Side-chain replacements in a nanobody against HxsD

The target is the His-Xaa-Ser system protein HxsD from Pedobacter lusitanus.

Target sequence: MNLEYNVKLIYSNLCNAMIRNVNNNFYSISFDILQNEDIQVKIILYSYNEDEKNLVEDLMAEFSALEEKNNVLAAILTTDFKELKLRYKIYESTNS

Starting nanobody, numbered sequentially along the chain: EVQLVESGGGLVQAGGSLRLSCVASGISSLSGFMAWYRQPPGNERDWVATILRDRTSYADSVKGRFTVSRDNAKNTLYLQMNSLEPEDTATYYCWDFWEGIWGQGTLVTVSS

A model of the two together, with the target as the first chain:
């Protein structure tokens, strides 16, 4: 099984987890696949607000449930736009 | 100010058990998304276990031996470690996803 197929499956599951769990305070969502095939997700928000706490937790909980055969190992939450996005970008805000 | 303080580490013989605690202060309730990491001597920090709402997940190297749990009344996250092996030797860190913070760590040494 090749890397491209795994990426497509993870992309689909993460997109499904985003339904109703993303608002306009989300700047970007990206992921990477680690050497042991665990998944790392990075979420960059414009700011830290309590409104987003439940959204990011719901997003990660739904994703984790869809990826039950693949461990969701790590999540990075930040508002530092200087941090690099992970290799596979799934969401990027059009706010400008 | 939010702080995480780990405790319960120590020296244990292979095959033994330890329970680590991570007490959160400066908040009224634990975050729904918390994890345990460990850093073996001279190595990078590795993911160990995650608790996300009602769901838990574990690194392959610890599945079946470690259990993460929480006690919201005490604002405490636990890591129960059974059947410890020398390769489990590391400083164990508690992590809070929302606050983006780490505790100071607690050292676990497993002797053969």

All structures and binding effects described here are computed predictions, with no experimental measurement behind them.

Step 1. The starting design, as the current lead, receives Gly32Asn and Phe33Arg in CDR1 and Arg55Tyr in CDR2. The Gly32 backbone hydrogen-bonds to the target's Glu57, and Phe33 rests against target Met60 and Ala75. Arg55 bonds to the backbone of target Ala61 and lies along Ser64 and Ala65. The variant scores far below the lead, and no reliable binding geometry emerges. Placing a charge against nonpolar surface may contribute, but the replacements cannot be judged separately.

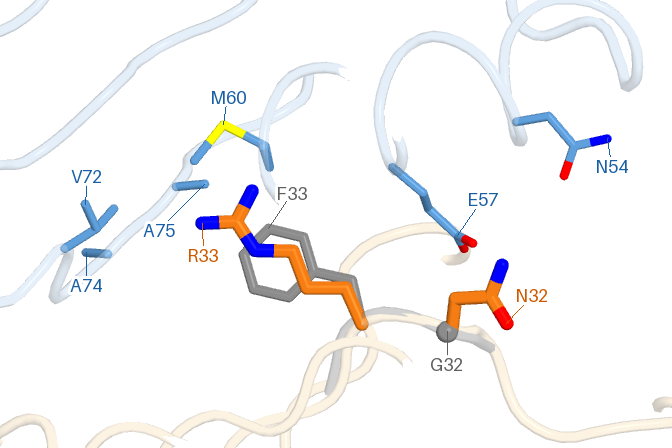
Phe33Arg and Gly32Asn are overlaid on the earlier pose near target Glu57, Met60 and Ala75, with old side chains gray, new ones orange and target residues blue. These views use one predicted model apiece and draw its polar contacts as dashes; the text goes by what most predictions agree on, which may be fewer bonds.

Step 2. Arg53Ser shortens a CDR2 side chain that lies against the target's Glu57 and forms salt bridges with Glu57 and Asp58. This replacement is predicted to destabilize the complex severely, leaving the pose uncertain. Serine offers neither charge nor much packing surface, and the starting interface may be unable to spare both.

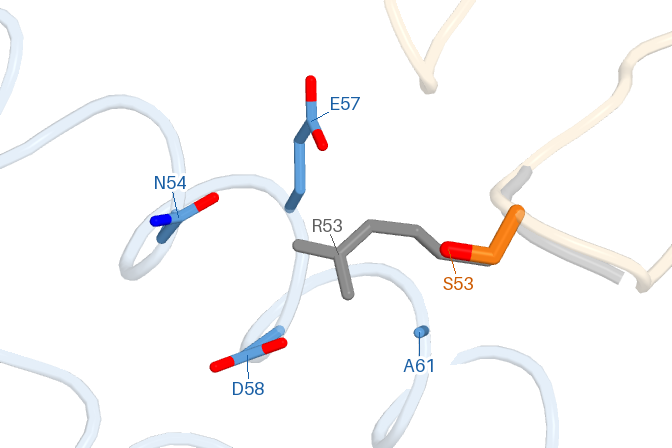
Arg53Ser is overlaid on the earlier pose beside target Glu57 and Asp58.

Step 3. Gly32Glu alters the residue whose backbone bonds to target Glu57, while Phe97Lys replaces a CDR3 ring that contacts target Val56, Ala75 and Leu77. The pair scores far below the current lead and cannot be placed with confidence. Plausibly, one acid repels another, or lysine's charge is poorly accommodated on a hydrophobic patch.

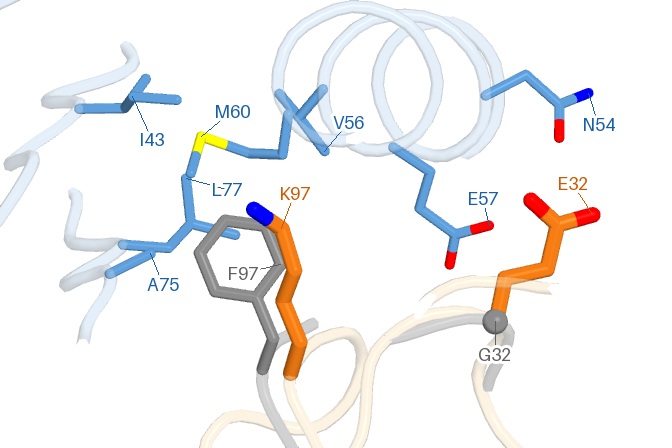
Phe97Lys and Gly32Glu are overlaid on the earlier pose near target Val56, Glu57, Ala75 and Leu77.

Step 4. Gly32Ser, made alone, adds a small side chain at the backbone contact with target Glu57. A large destabilization is predicted, with no dependable pose. Glycine may be needed because space is tight or because the loop adopts a conformation that other residues disfavor. Either would also fit the asparagine and glutamate variants.

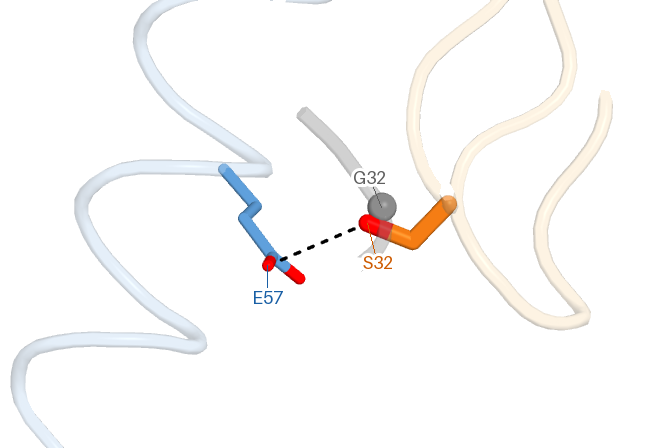
Gly32Ser is shown with target Glu57.

Step 5. Ser31Asn changes a CDR1 residue that only grazes target Lys53 and Glu57, and Phe97Leu changes the ring against target Val56, Ala75 and Leu77. Together they score far below the current lead. Leucine preserves hydrophobic character, but without a trustworthy pose the contacts explain nothing, and either replacement could be responsible.

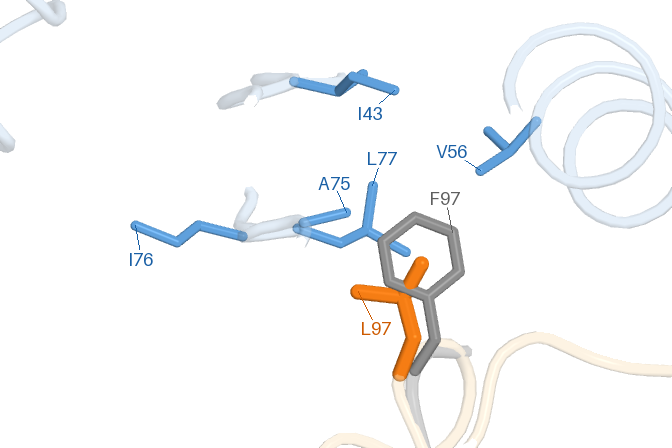
Phe97Leu is shown near target Val56, Ala75 and Leu77.

Step 6. Thr50Ile, Arg53Tyr and Phe97Tyr are combined. Thr50, in CDR2, has no consistent target contact; Arg53 pairs with target Glu57 and Asp58; Phe97 covers target Val56, Ala75 and Leu77. The combination is predicted to destabilize the complex greatly, and its geometry is unresolved. Losing the salt bridges and bringing a hydroxyl onto nonpolar surface are both possible costs.

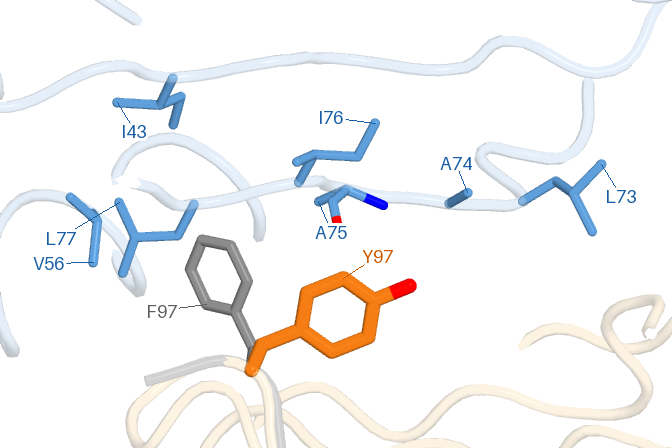
Phe97Tyr is overlaid on the earlier pose near target Val56, Ala75 and Leu77.

Step 7. Arg53Tyr is now joined by Tyr58Arg and Trp98Asn. Arg53 supplies the salt bridges to the target, while Tyr58 in CDR2 makes no lasting contact. Trp98 in CDR3 spreads across target Leu45, Tyr48, Asn49, Glu52, Lys53, Val56 and Leu77. The result falls far below the current lead, without a credible pose. Asparagine could cover little of the indole's broad footprint, making it a likely, though unisolated, cause.

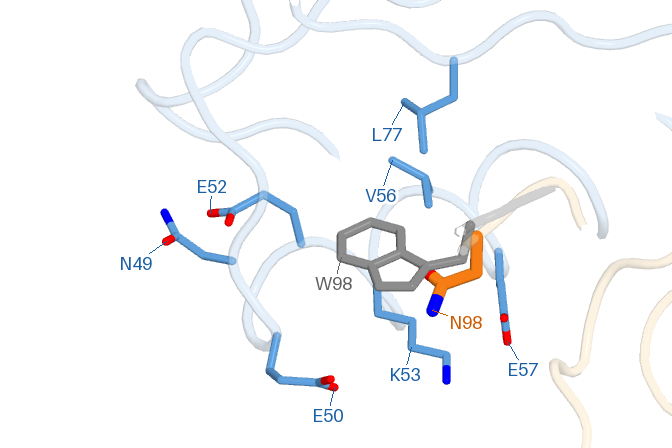
Trp98Asn is overlaid on the earlier pose near target Glu52, Lys53, Val56 and Leu77.

Step 8. Ser57Gly removes a CDR2 side chain that brushes target Val72, and Phe97Asp puts an acid in place of the ring on target Val56, Ala75 and Leu77. The prediction is a strongly destabilized complex of uncertain arrangement. Burying a carboxylate without a partner is costly, although added flexibility from glycine could also matter.

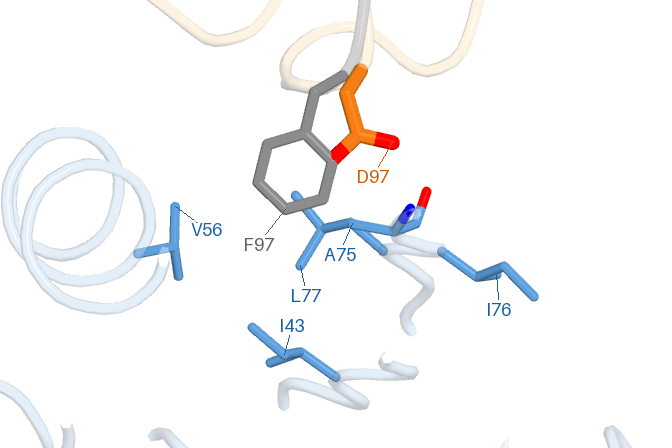
Phe97Asp is overlaid on the earlier pose near target Val56, Ala75 and Leu77.

Step 9. The replacements are Phe33Tyr, Leu52Met and Trp98Gln. Phe33 contacts target Met60 and Ala75, Leu52 in CDR2 contacts target Met60 and Ala61, and Trp98 fills the broad site around target Tyr48 and Val56. This variant scores far below the current lead and yields no convincing pose. The first two changes are conservative, so suspicion falls mainly on the loss of tryptophan.

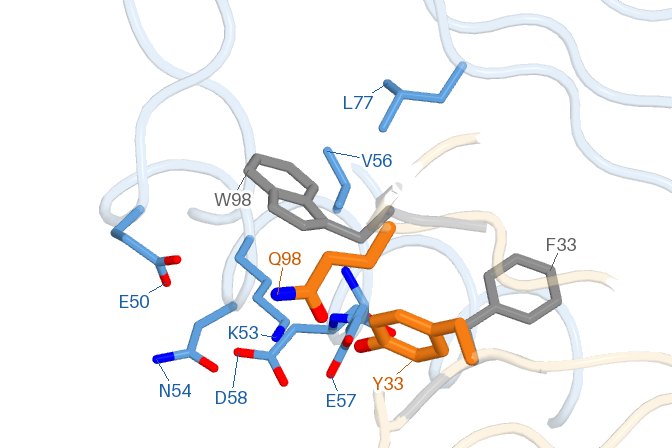
Trp98Gln and Phe33Tyr are overlaid on the earlier pose near target Lys53, Val56, Glu57 and Leu77.

Step 10. Arg53Ile exchanges the partner of target Glu57 and Asp58 for a branched hydrocarbon. It is predicted to destabilize the complex sharply, and the nanobody's placement is unreliable. In the starting interface, isoleucine evidently does not compensate for arginine, perhaps because of its branching near the backbone as well as its lack of charge.

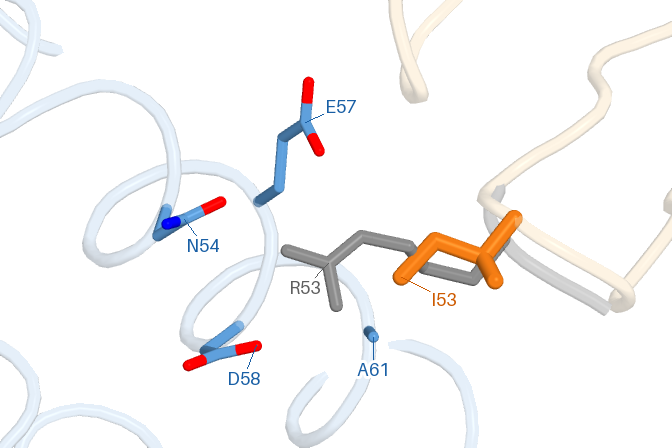
Arg53Ile is overlaid on the earlier pose beside target Glu57 and Asp58.

Step 11. Phe33Tyr is paired with Leu52Ile. Both original residues touch target Met60, with Phe33 also reaching Ala75 and Leu52 reaching Ala61. The pair is predicted to stabilize the complex and becomes the current lead. Tyr33 packs against target Met60 and Ala74 and hydrogen-bonds to the Ala75 backbone, while Ile52 contacts target Glu57, Met60 and Ala61. Elsewhere, Arg53 gains a bond to target Asn54, and Gly32 loses its bond to target Glu57. Trp98 bonds to that glutamate but leaves target Leu45 and Glu52. Adding a polar anchor while preserving nonpolar packing probably helps, though the credit cannot be divided.

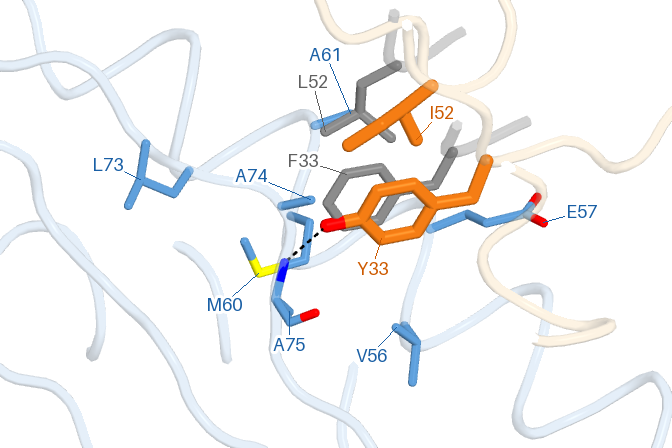
Phe33Tyr and Leu52Ile are shown with target Glu57, Met60, Ala61, Ala74 and Ala75.

Step 12. Arg55Thr and Tyr58Arg both alter CDR2. In the current lead, Arg55 lies against target Ala61 and bonds to its backbone, while Tyr58 skims target Asn71. The variant scores above the lead, and both replacements are carried forward. Thr55 keeps the Ala61 packing without the hydrogen bond, and Arg58 remains marginal at Asn71. These contacts do not explain the gain, though a compact side chain may cost less to immobilize against the helix.

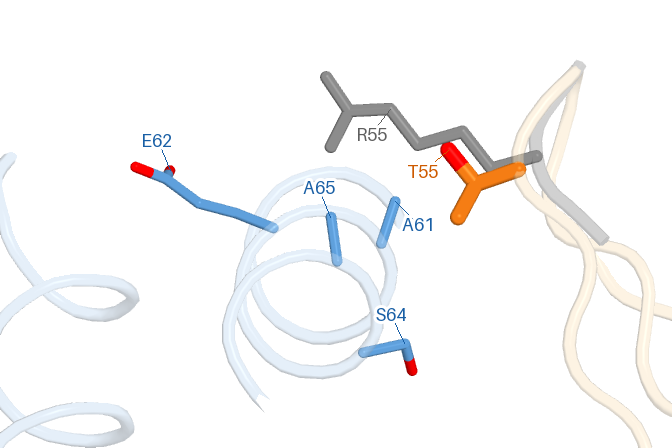
Arg55Thr is shown near target Ala61, Ser64 and Ala65.

Step 13. Phe97Val shrinks the side chain that contacts target Val56, Ala75 and Leu77. The change is predicted to stabilize the complex, giving a new current lead. Val97 retains only Leu77, but Tyr33 gains packing with target Ala75, framework Tyr37 with target Ala74, and Trp98 with target Leu45. A smaller hydrophobic residue may let its neighbors settle closer. The leucine variant in step 5 differed in shape, background and an accompanying replacement, so it is not a direct comparison.

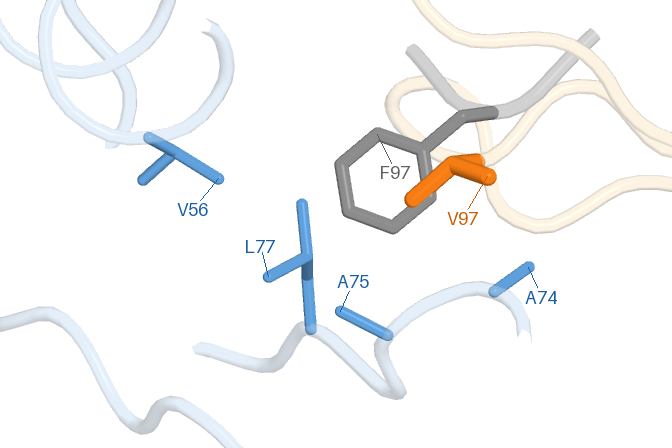
Phe97Val is shown with target Val56, Ala74, Ala75 and Leu77.

Step 14. Thr50Ile in CDR2 and Trp95Gln in CDR3 replace residues that now make only glancing contact with target Ala74. The variant scores about level with the current lead, which is retained. Ile50 packs against target Leu73 and Ala74, while Gln95 stays peripheral. Gly32 recovers its bond to target Glu57, and Val97 shifts from target Leu77 to Ala74. However, Tyr33 loses contact with target Glu57 and Tyr37 with target Ala74, so gains and losses seem to cancel.

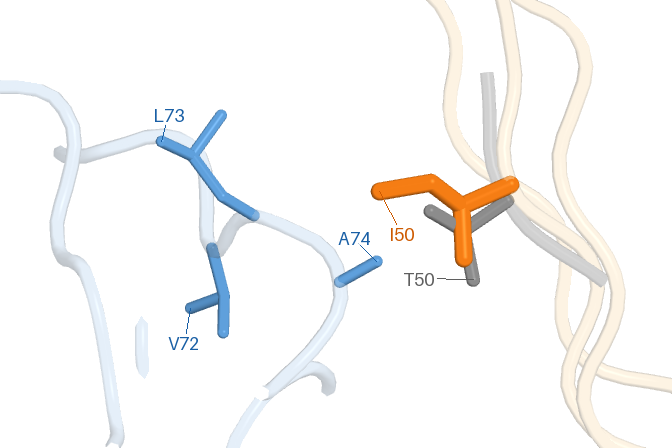
Thr50Ile is shown with target Val72, Leu73 and Ala74.

Step 15. Tyr33Leu, Ala35Val and Arg53Lys are made together. Tyr33 now touches target Val56, Glu57, Met60, Ala74 and Ala75 and bonds to the Ala75 backbone. Ala35 in CDR1 just reaches target Ala74, and Arg53 pairs with target Glu57 and Asp58. The design scores far below the current lead and is set aside. Leu33 has only faint contacts and no hydrogen bond. Lys53 still lies against Glu57 but forms a salt bridge only with Asp58, and Trp98 loses target Val56. Val35 and Thr50 engage Ala74, apparently too little to compensate. Removing the central aromatic ring is the likeliest cause, although it is not tested alone.

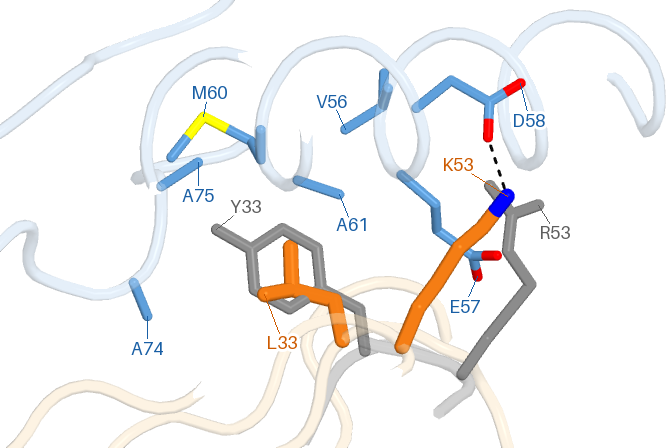
Tyr33Leu and Arg53Lys are shown with target Glu57, Asp58, Met60 and Ala75.

Step 16. Arg53Leu accompanies Glu99Tyr and Gly100Gln. Arg53 provides the salt bridges to target Glu57 and Asp58, whereas the two CDR3 residues have no persistent target contact. The combination is predicted to stabilize the complex and is adopted as the current lead. Leu53 keeps the packing against Glu57, Tyr99 lies against target Lys53, and Gln100 hydrogen-bonds to the backbone of target Leu77. Gly32 regains its bond to Glu57 as Trp98 loses its own, and framework Trp47 meets target Val72. The salt bridges are therefore dispensable in this setting, unlike what the earlier variants suggested. The new CDR3 contacts may offset their loss, so leucine itself is not shown to be beneficial.

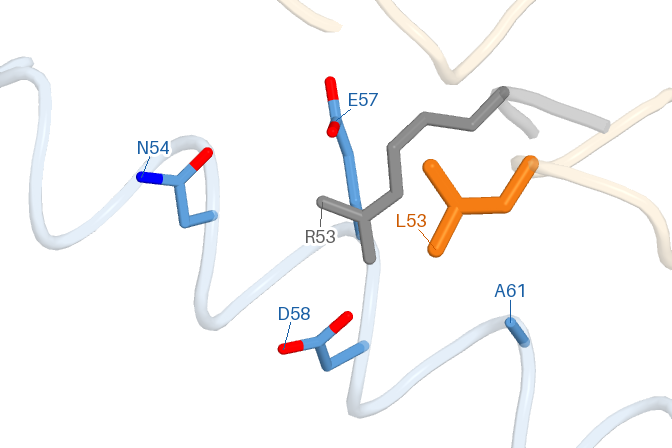
Arg53Leu is shown near target Asn54, Glu57, Asp58 and Ala61.

The best design overall comes from step 16. It carries Phe33Tyr, Leu52Ile, Arg53Leu, Arg55Thr, Tyr58Arg, Phe97Val, Glu99Tyr and Gly100Gln, and it scores far above the starting nanobody, with a confidently predicted interface.

Final sequence: EVQLVESGGGLVQAGGSLRLSCVASGISSLSGYMAWYRQPPGNERDWVATIILDTTSRADSVKGRFTVSRDNAKNTLYLQMNSLEPEDTATYYCWDVWYQIWGQGTLVTVSS

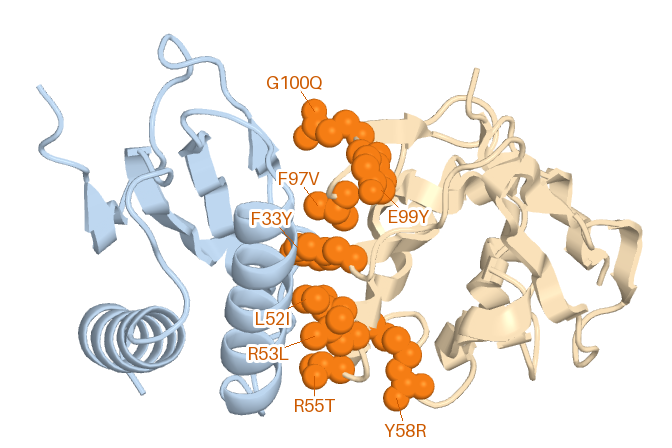
The whole final complex is shown with the target pale blue, the binder pale orange and side chains that differ from the start as orange spheres.

The predictions favor a binder that covers the target's helix from Glu52 to Ala65 and the neighboring stretch from Asn71 to Leu77, mainly through packing and backbone hydrogen bonds. Two aromatic binder residues appear central. Tyr33 covers target Val56, Met60, Ala74 and Ala75 while bonding to the Ala75 backbone, and Trp98 spans target Leu45, Tyr48, Glu52, Lys53, Val56 and Leu77.

Around them, the favored binder has glycine at 32, a branched hydrophobic residue at 52, compact threonine at 55 and a small nonpolar residue at 97. Position 53 takes either arginine, for the target's acids, or leucine in the company of Tyr99 and Gln100, which extend the CDR3 contact. At the edge, binder Trp47, Ser57, Arg58, Asp60 and Lys63 engage the target loop around Asn71 and Val72, although their separate contributions are unknown.

The predictions argue against adding a side chain at binder position 32, or using serine or isoleucine at 53 in the starting interface. Less directly, since the evidence comes from combined replacements, they also disfavor removing the aromatic rings at 33 and 98 or placing a charge at 97.